The starting design is a 114-residue nanobody modelled against a DUF4326 domain-containing protein from Candidatus Chloroploca. It lies across a surface made mostly of loops, using its framework as well as all three CDRs.

Target: MGQHRRITVVHQRAITAQPGDHYIGRPSPLGNPFVIGRDGTRAEVIARYRTWLQTHVAAGPGNRVYDELQRLRARAHQHPLRLVCWCAPLPCHGDVIAEVLRDGMPGSK

Starting design: QVQLVETGGGLVQPGGSLRLSCTASGFTLGNQLMTWYRQAPGKQRELVAVIDTRTGRANYTDSVRGRFTISRDNTKNMVYLQMNSLKPEDTAVYYCNVQGLLSWGQGTQVTVSS

The predicted pose of the binder on its target:
């Protein structure tokens, strides 16, 4: 049972930036391609993001999304990890990323 | 050794322009997430702009959107911040960073004053 380092989702305006913060908004590989309003409600967009993220995880190494998640997972084992976005504390795609990092990544072979 | 060196700061009048440069060494720029931050006196260090060097796509904090442009030149291993329509509120030390780096460089001072 590995110890999970603290993974938090923070609004970029609510904090002073620290070295090693991980920006997860667009245009990062983990940025949410779905837009609230255009692509649905907040809940629907987050659900679409979850499916989208899981698809990239299942595709495995060599895809930018998977590779970025692996980098974050390795980092989270060493240090507390702050995922920086524009939408916290409201639910957002950062919550999905944190869930995947905590629960492990299927298809990692 | 990964290094990022910021240059191009200076003193300008309100409404003026500056172009900041970030010279990267110790890694190849072409597939990175690069950022500019700034810290004004007595204020918290804040994110200003971000670019995906592979695609050139960028994003900005609201207070600079439409005035600042982040860009890169992968062949020179450089990232730039073009700052137009400068305001006294833009006075700060500006830092570039690559996602994952655990330290700050020296930064470059921008002062907007009449």

Residues are numbered sequentially along each chain, not by an antibody scheme, and all mutations are in the binder. Framework residues Y37, Q44, R45 and W104 cover target T16 to P19, while binder L47 and T61 rest on target W86. CDR1 and CDR2 gather around target Y23, P27 and R64, and CDR3 runs alongside target G20 to Y23. All structures and effects on binding are computational predictions, not measurements.

The first mutant, N59T/L102M/S103I, is predicted to be a much worse binder than the starting design, which remains the incumbent. Binder N59 originally hydrogen-bonds to target Y23 and the R26 backbone, whereas the other two positions only graze the target. Threonine may be too short for those bonds, but the mutant has no reliable pose to inspect.

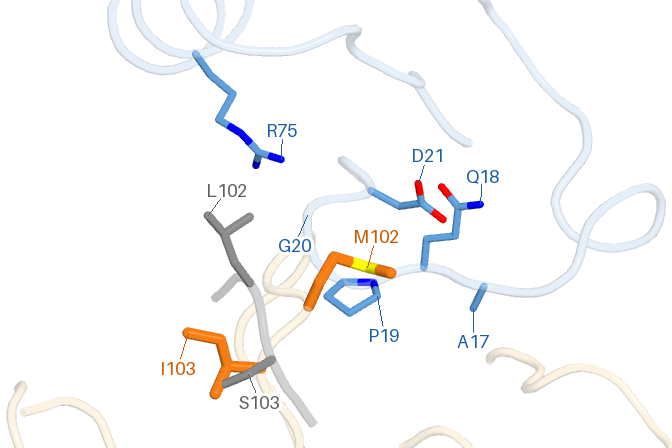
L102M and S103I overlaid on the earlier pose near target P19, G20 and R75, with old side chains gray, new ones orange and target residues blue. Throughout, dashed lines are the polar contacts of just the one model drawn; the text counts only contacts that most of the models share.

Set against the incumbent, L33Y/I51E/D52G is expected to bind far more weakly. It removes the salt bridge from binder D52 to target R64 and enlarges a side chain nestled against target Y23, P27 and S28. Either could explain why its placement becomes uncertain.

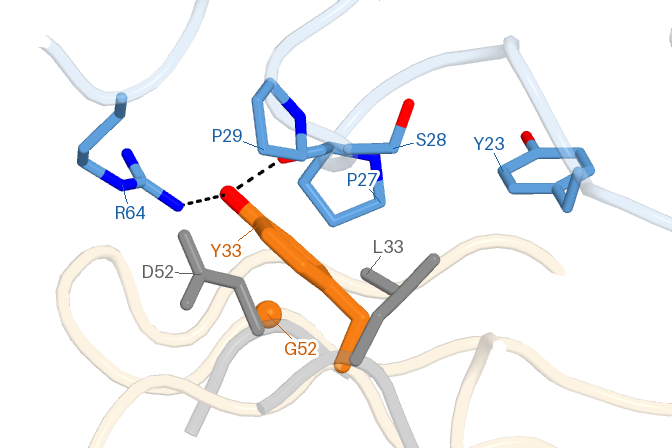
L33Y and D52G beside target Y23, P27, S28 and R64.

When D52G/N59D/L101K is modelled, the complex is destabilized. Binder G52 cannot pair with target R64, and binder D59 loses the hydrogen bonds to target Y23 and R26, perhaps because aspartate lacks asparagine's donor group. Farther away, binder R45 gives up contacts with target T16 and A17.

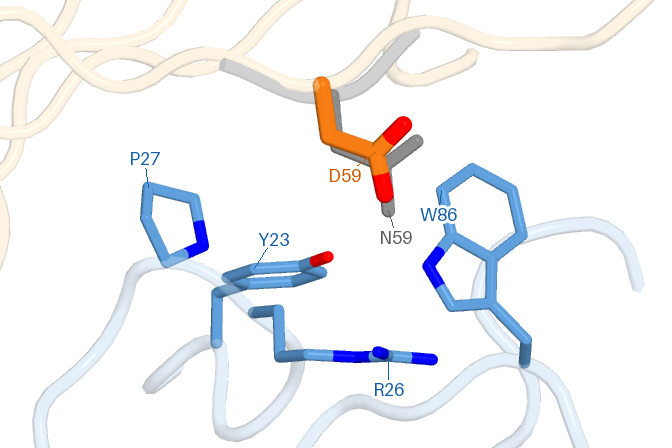
N59D with target Y23, R26, P27 and W86.

D52Y/R54W/Q99T, applied to the incumbent, yields a much looser predicted binder. Bulky aromatics replace the charged residues facing target R64, and the glutamine that bonds to the backbone of target Y23 is shortened. No dependable pose emerges to distinguish these effects.

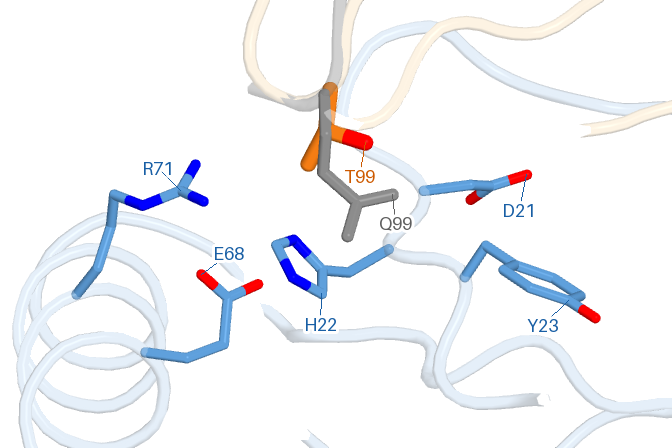
Q99T near target D21, H22 and Y23.

When V50I/Q99N/L101G is introduced, the computed complex is tighter, and this mutant becomes the incumbent. Binder I50 keeps valine's contacts with target Y23 and P27 and also reaches W86. Binder N99 retains the bond to the target Y23 backbone and adds one to H22. Binder G101 still pairs with the backbone of target G20, and binder G100 now pairs with that of target D21. Glycine's flexibility may let the chains align better, although no single mutation can be credited.

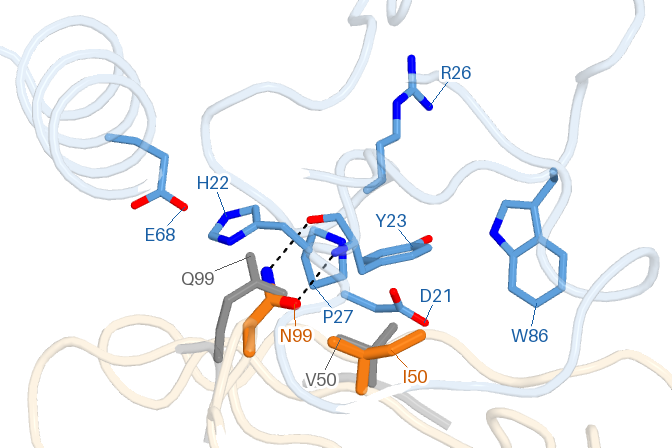
Q99N and V50I among target H22, Y23, P27 and W86.

Applied to this new incumbent, N59R/N99D/G100S is predicted to be strongly detrimental to binding. It alters both binder N99, which bonds to target H22 and Y23, and binder G100, whose backbone bonds to target D21 and R75. Disruption of that network is plausible, but the mutant cannot be placed reliably.

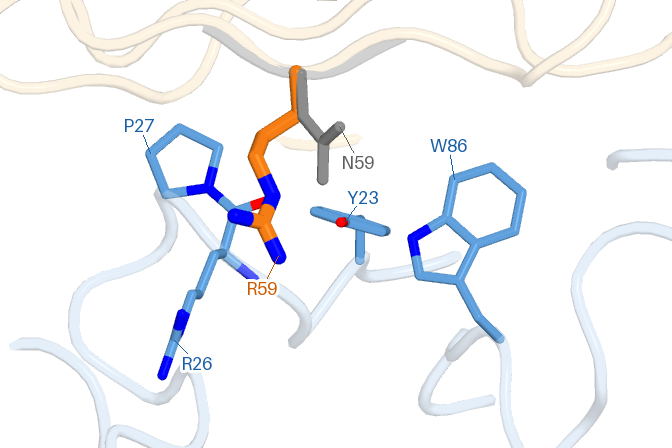
N59R overlaid on the earlier pose, beside target Y23, R26 and W86.

N31Y/I50L/T55Q is predicted to make a much poorer binder. It replaces the amide that hydrogen-bonds to target R64 and shifts the branching of the side chain against target Y23, P27 and W86. Binder T55 has no lasting contact to lose, and the new arrangement is unresolved.

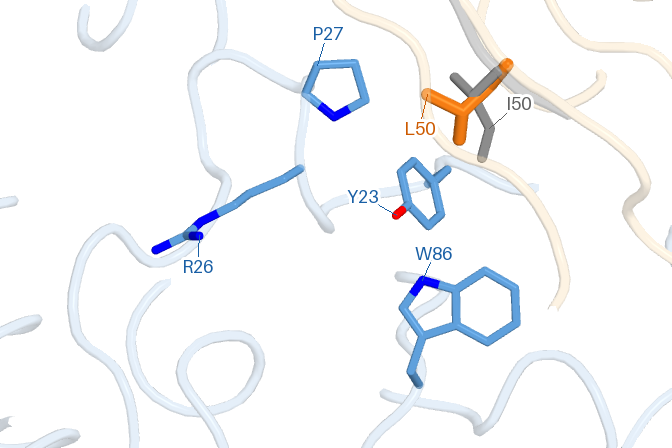
I50L overlaid on the earlier pose, with target Y23, P27 and W86.

Compared with the incumbent, N31Y/R54D/L102I has far weaker computed binding. An acid in place of binder R54 might seem to suit the positive target R64. However, the arginine also lies against that residue, and binder N31's bond to it is put at risk simultaneously. Without a trustworthy pose, the charge reversal cannot be judged separately.

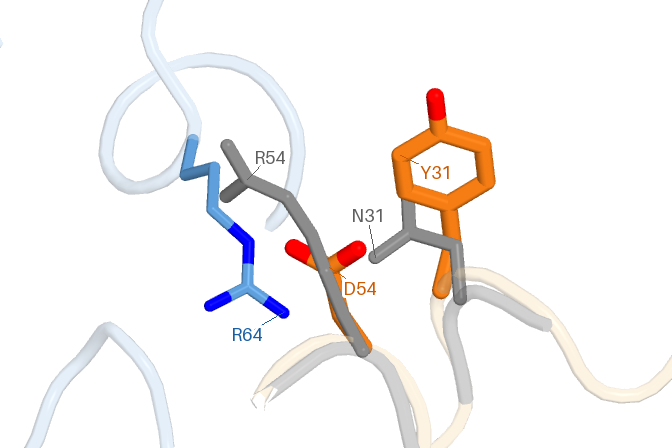
N31Y and R54D overlaid on the earlier pose, next to target R64.

Modelling L33N/R54K/N59R gives a stabilized complex, and all three mutations are carried forward. Binder R59 trades a bond to the target R26 backbone for one to Y23 and lies against W86, an aromatic partner well suited to arginine. Binder K54 stays against target R64, while binder N33 keeps target S28 but loses P27. The earlier setback involving N59R therefore probably reflects its accompanying mutations.

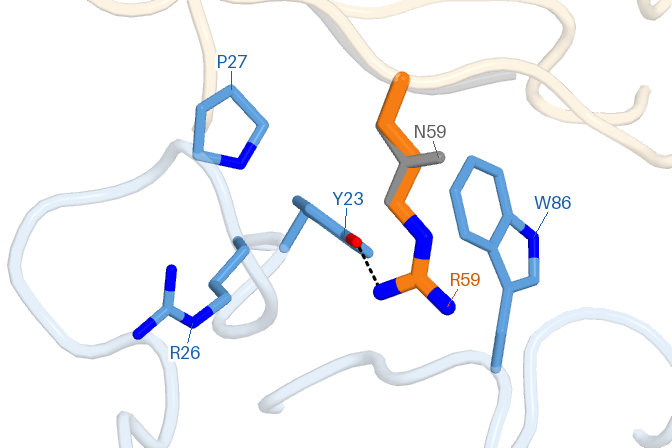
N59R with target Y23, R26, P27 and W86.

L29I/G30S/T53S, applied to this incumbent, is expected to yield a much looser binder. None of these positions touches the target consistently, so contacts do not explain the result or the uncertain pose. An effect on loop shape is possible.

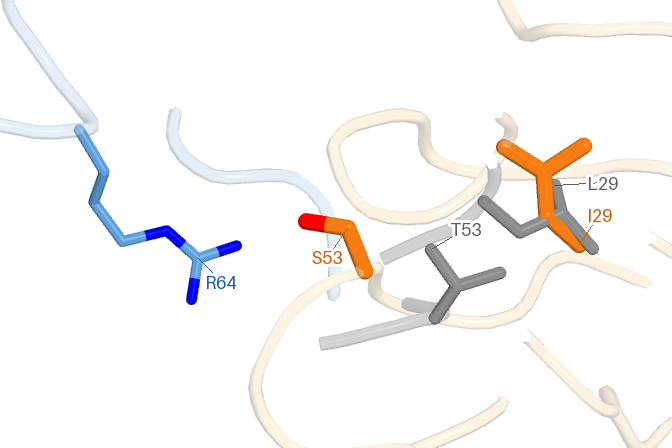
T53S and L29I shown with target R64.

With N99R/G101A/L102Y introduced, the predicted complex is far weaker. All three side chains grow in a segment that follows the target backbone closely, and the asparagine bonded to target H22 and Y23 is removed. Crowding may be why no clear pose is found.

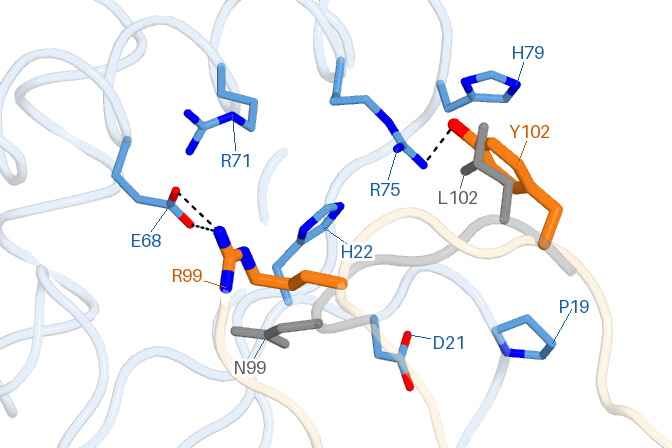
N99R and L102Y near target P19, H22, R75 and H79.

Applied to the incumbent, G30S/Q32K/N33V is predicted to benefit binding, and the mutant takes its place. Binder V33 rests on target S28 as asparagine does, binder K32 only brushes target R64, and binder S30 makes no persistent contact. Binder R57 regains target P27 while binder L47 loses target W86. These small shifts do not clearly account for the gain.

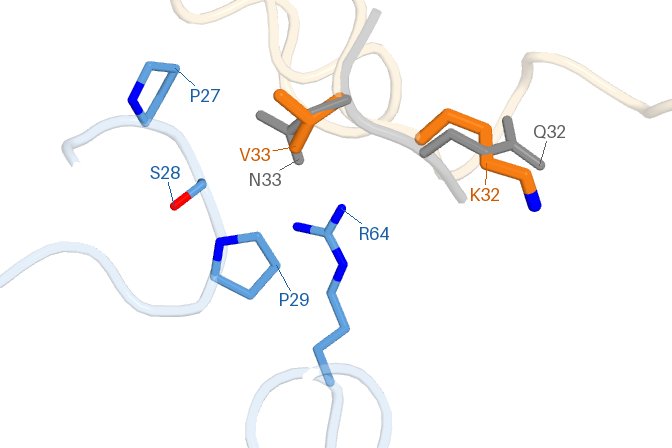
N33V and Q32K beside target P27, S28 and R64.

The I50W/I51F/D52E mutant is computed to be a much worse binder. Tryptophan may be too large for the space against target Y23 and P27, and glutamate, though still acidic, may misplace the salt bridge to target R64. The pose is too uncertain to confirm either idea.

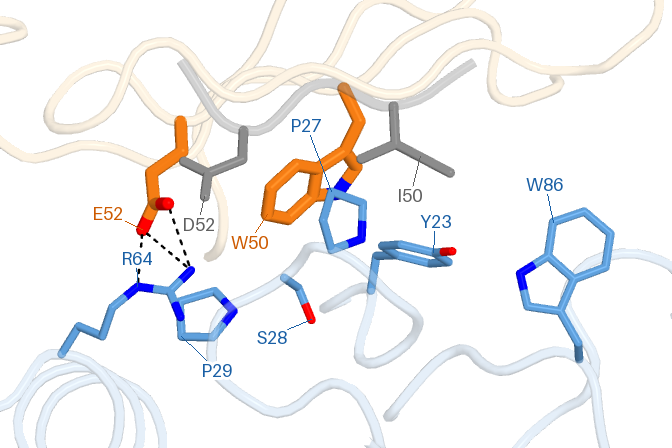
I50W and D52E with target Y23, P27, R64 and W86.

Relative to the incumbent, V33L/R59N/G101L is predicted to bind much more weakly. All three mutations restore starting residues. Binder L33 adds contacts with target Y23 and P27, binder N59 exchanges target W86 for the R26 backbone, and binder L101 keeps its backbone bond to target G20. Touching more of the target evidently need not improve a design.

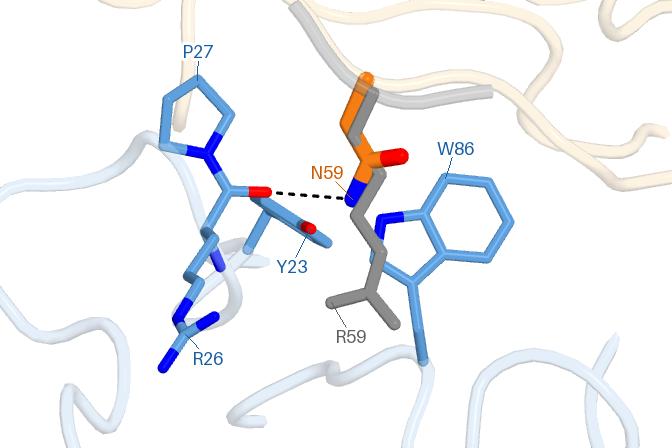
R59N near target Y23, R26 and W86.

When I50V/K54G/G100P is modelled, the complex is greatly destabilized. Proline, which has no backbone NH, leans on target H22 in place of glycine's bonds to target D21 and R75. Binder positions 54 and 31 lose their hold on target R64, and framework contacts shift toward target R13 and I15, suggesting that the nanobody slips.

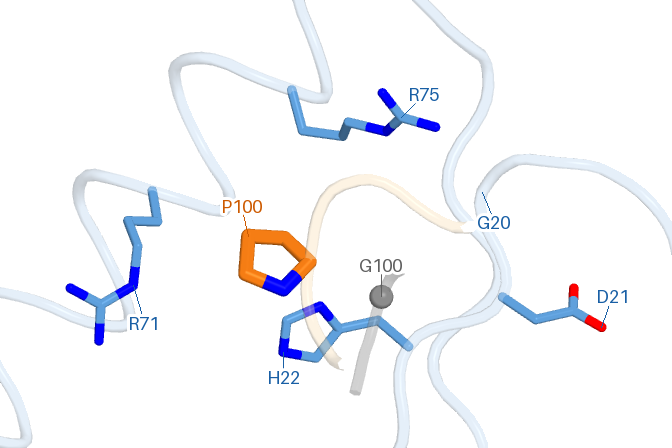
G100P among target G20, D21, H22 and R75.

Applying K54H/L102I/S103G yields a far looser binder in the prediction. Binder H54 still meets target R64, but binder I102 only skims target R75, against which leucine sits. Binder R45 loses its backbone bonds to target T16 and A17. New bonds from binder Q44 to target T16 and binder N99 to target E68 apparently do not compensate.

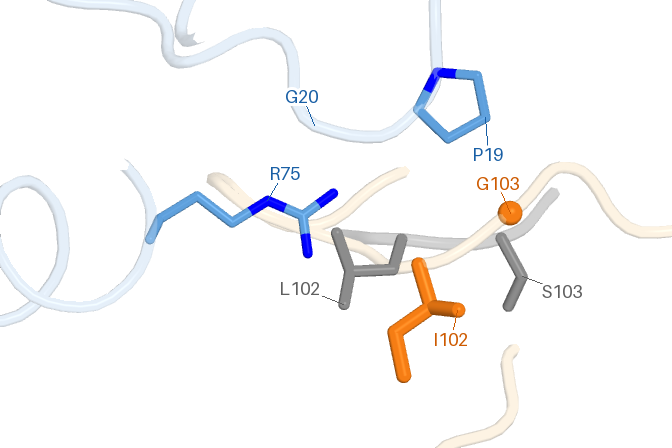
L102I and S103G beside target P19, G20 and R75.

When D52V/R59I/G100S is introduced, the modelled complex is much weaker. The acid paired with target R64, the arginine on target W86 and the glycine bonded to target D21 and R75 are all replaced. Any of these could matter, and the mutant has no well-defined placement.

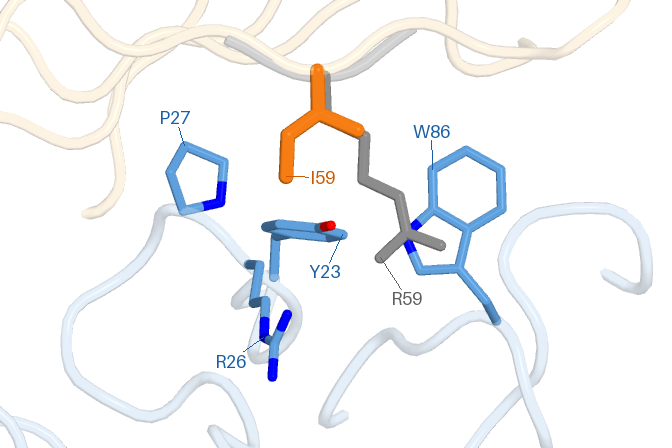
R59I overlaid on the earlier pose, near target Y23, R26 and W86.

Applied to the incumbent, I50V/K54T/G101L is predicted to harm binding severely. Binder V50 still touches target Y23 and P27, binder T54 meets target R64 without a like charge, and binder L101 keeps the backbone bond to target G20. Elsewhere, binder L47 regains target W86 and binder R45 loses its bond to target T16. These modest changes do not readily explain so large a drop.

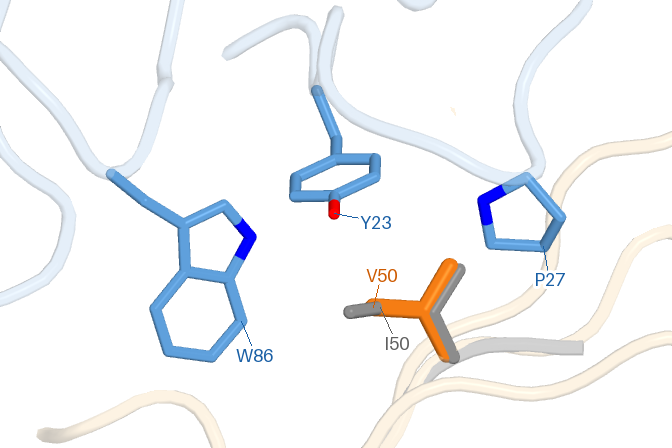
I50V with target Y23, P27 and W86.

N31E/R59W/G100F is expected to be a much worse binder than the incumbent. Glutamate could in principle pair with target R64, and tryptophan with target W86, but no credible pose supports either. Phenylalanine may obstruct the close backbone approach to target D21.

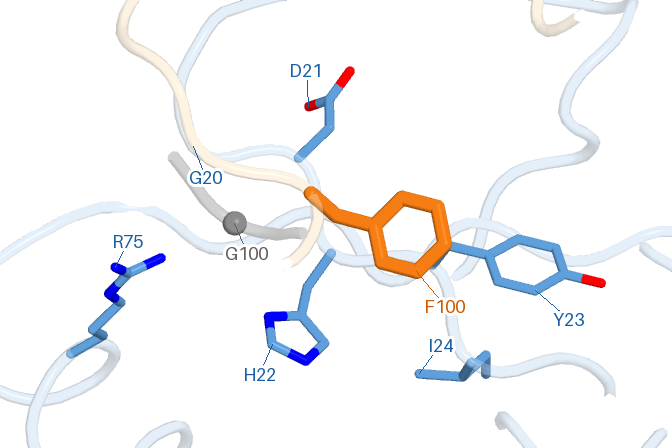
G100F overlaid on the earlier pose, among target G20, D21, H22 and R75.

The best design overall is the incumbent established by G30S/Q32K/N33V. It differs from the start by G30S, Q32K, L33V, V50I, R54K, N59R, Q99N and L101G. It is predicted to bind far better than the starting design, and its interface is modelled with confidence.

Final design: QVQLVETGGGLVQPGGSLRLSCTASGFTLSNKVMTWYRQAPGKQRELVAIIDTKTGRARYTDSVRGRFTISRDNTKNMVYLQMNSLKPEDTAVYYCNVNGGLSWGQGTQVTVSS

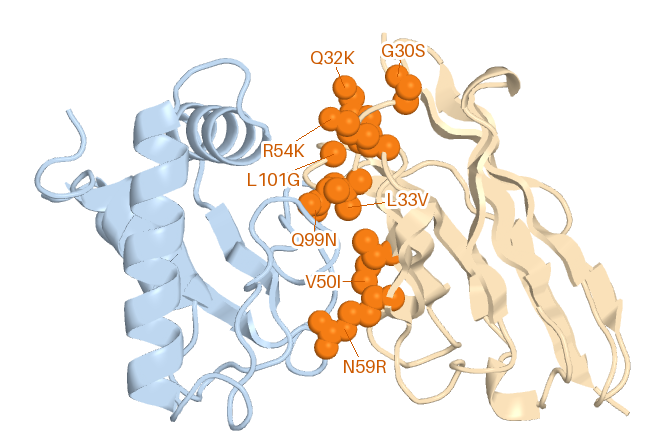
The whole final complex, with the target pale blue, the binder pale orange and the side chains that differ from the start as orange spheres.

Because mutations always come in groups, the preferences at single positions are inferences. The predictions favor a slim CDR3 that follows the target's backbone: asparagine at binder position 99 for target H22 and Y23, glycines at 100 and 101 for target D21 and G20, and leucine at 102 against target R75. In CDR2 they favor isoleucine at 50 on target Y23 and P27, and arginine at 59 on target W86. Target R64 is best met by a short acid at binder position 52, an amide at 31 and a long side chain such as lysine at 54, despite the like charge. A compact valine at binder position 33 suffices against target S28, and the framework contacts along target T16 to P19 appear worth preserving, particularly the backbone bonds of binder R45. The predictions disfavor every mutant that replaces binder D52 or G100, adds a side chain back to binder G101, or introduces a bulky aromatic at the interface.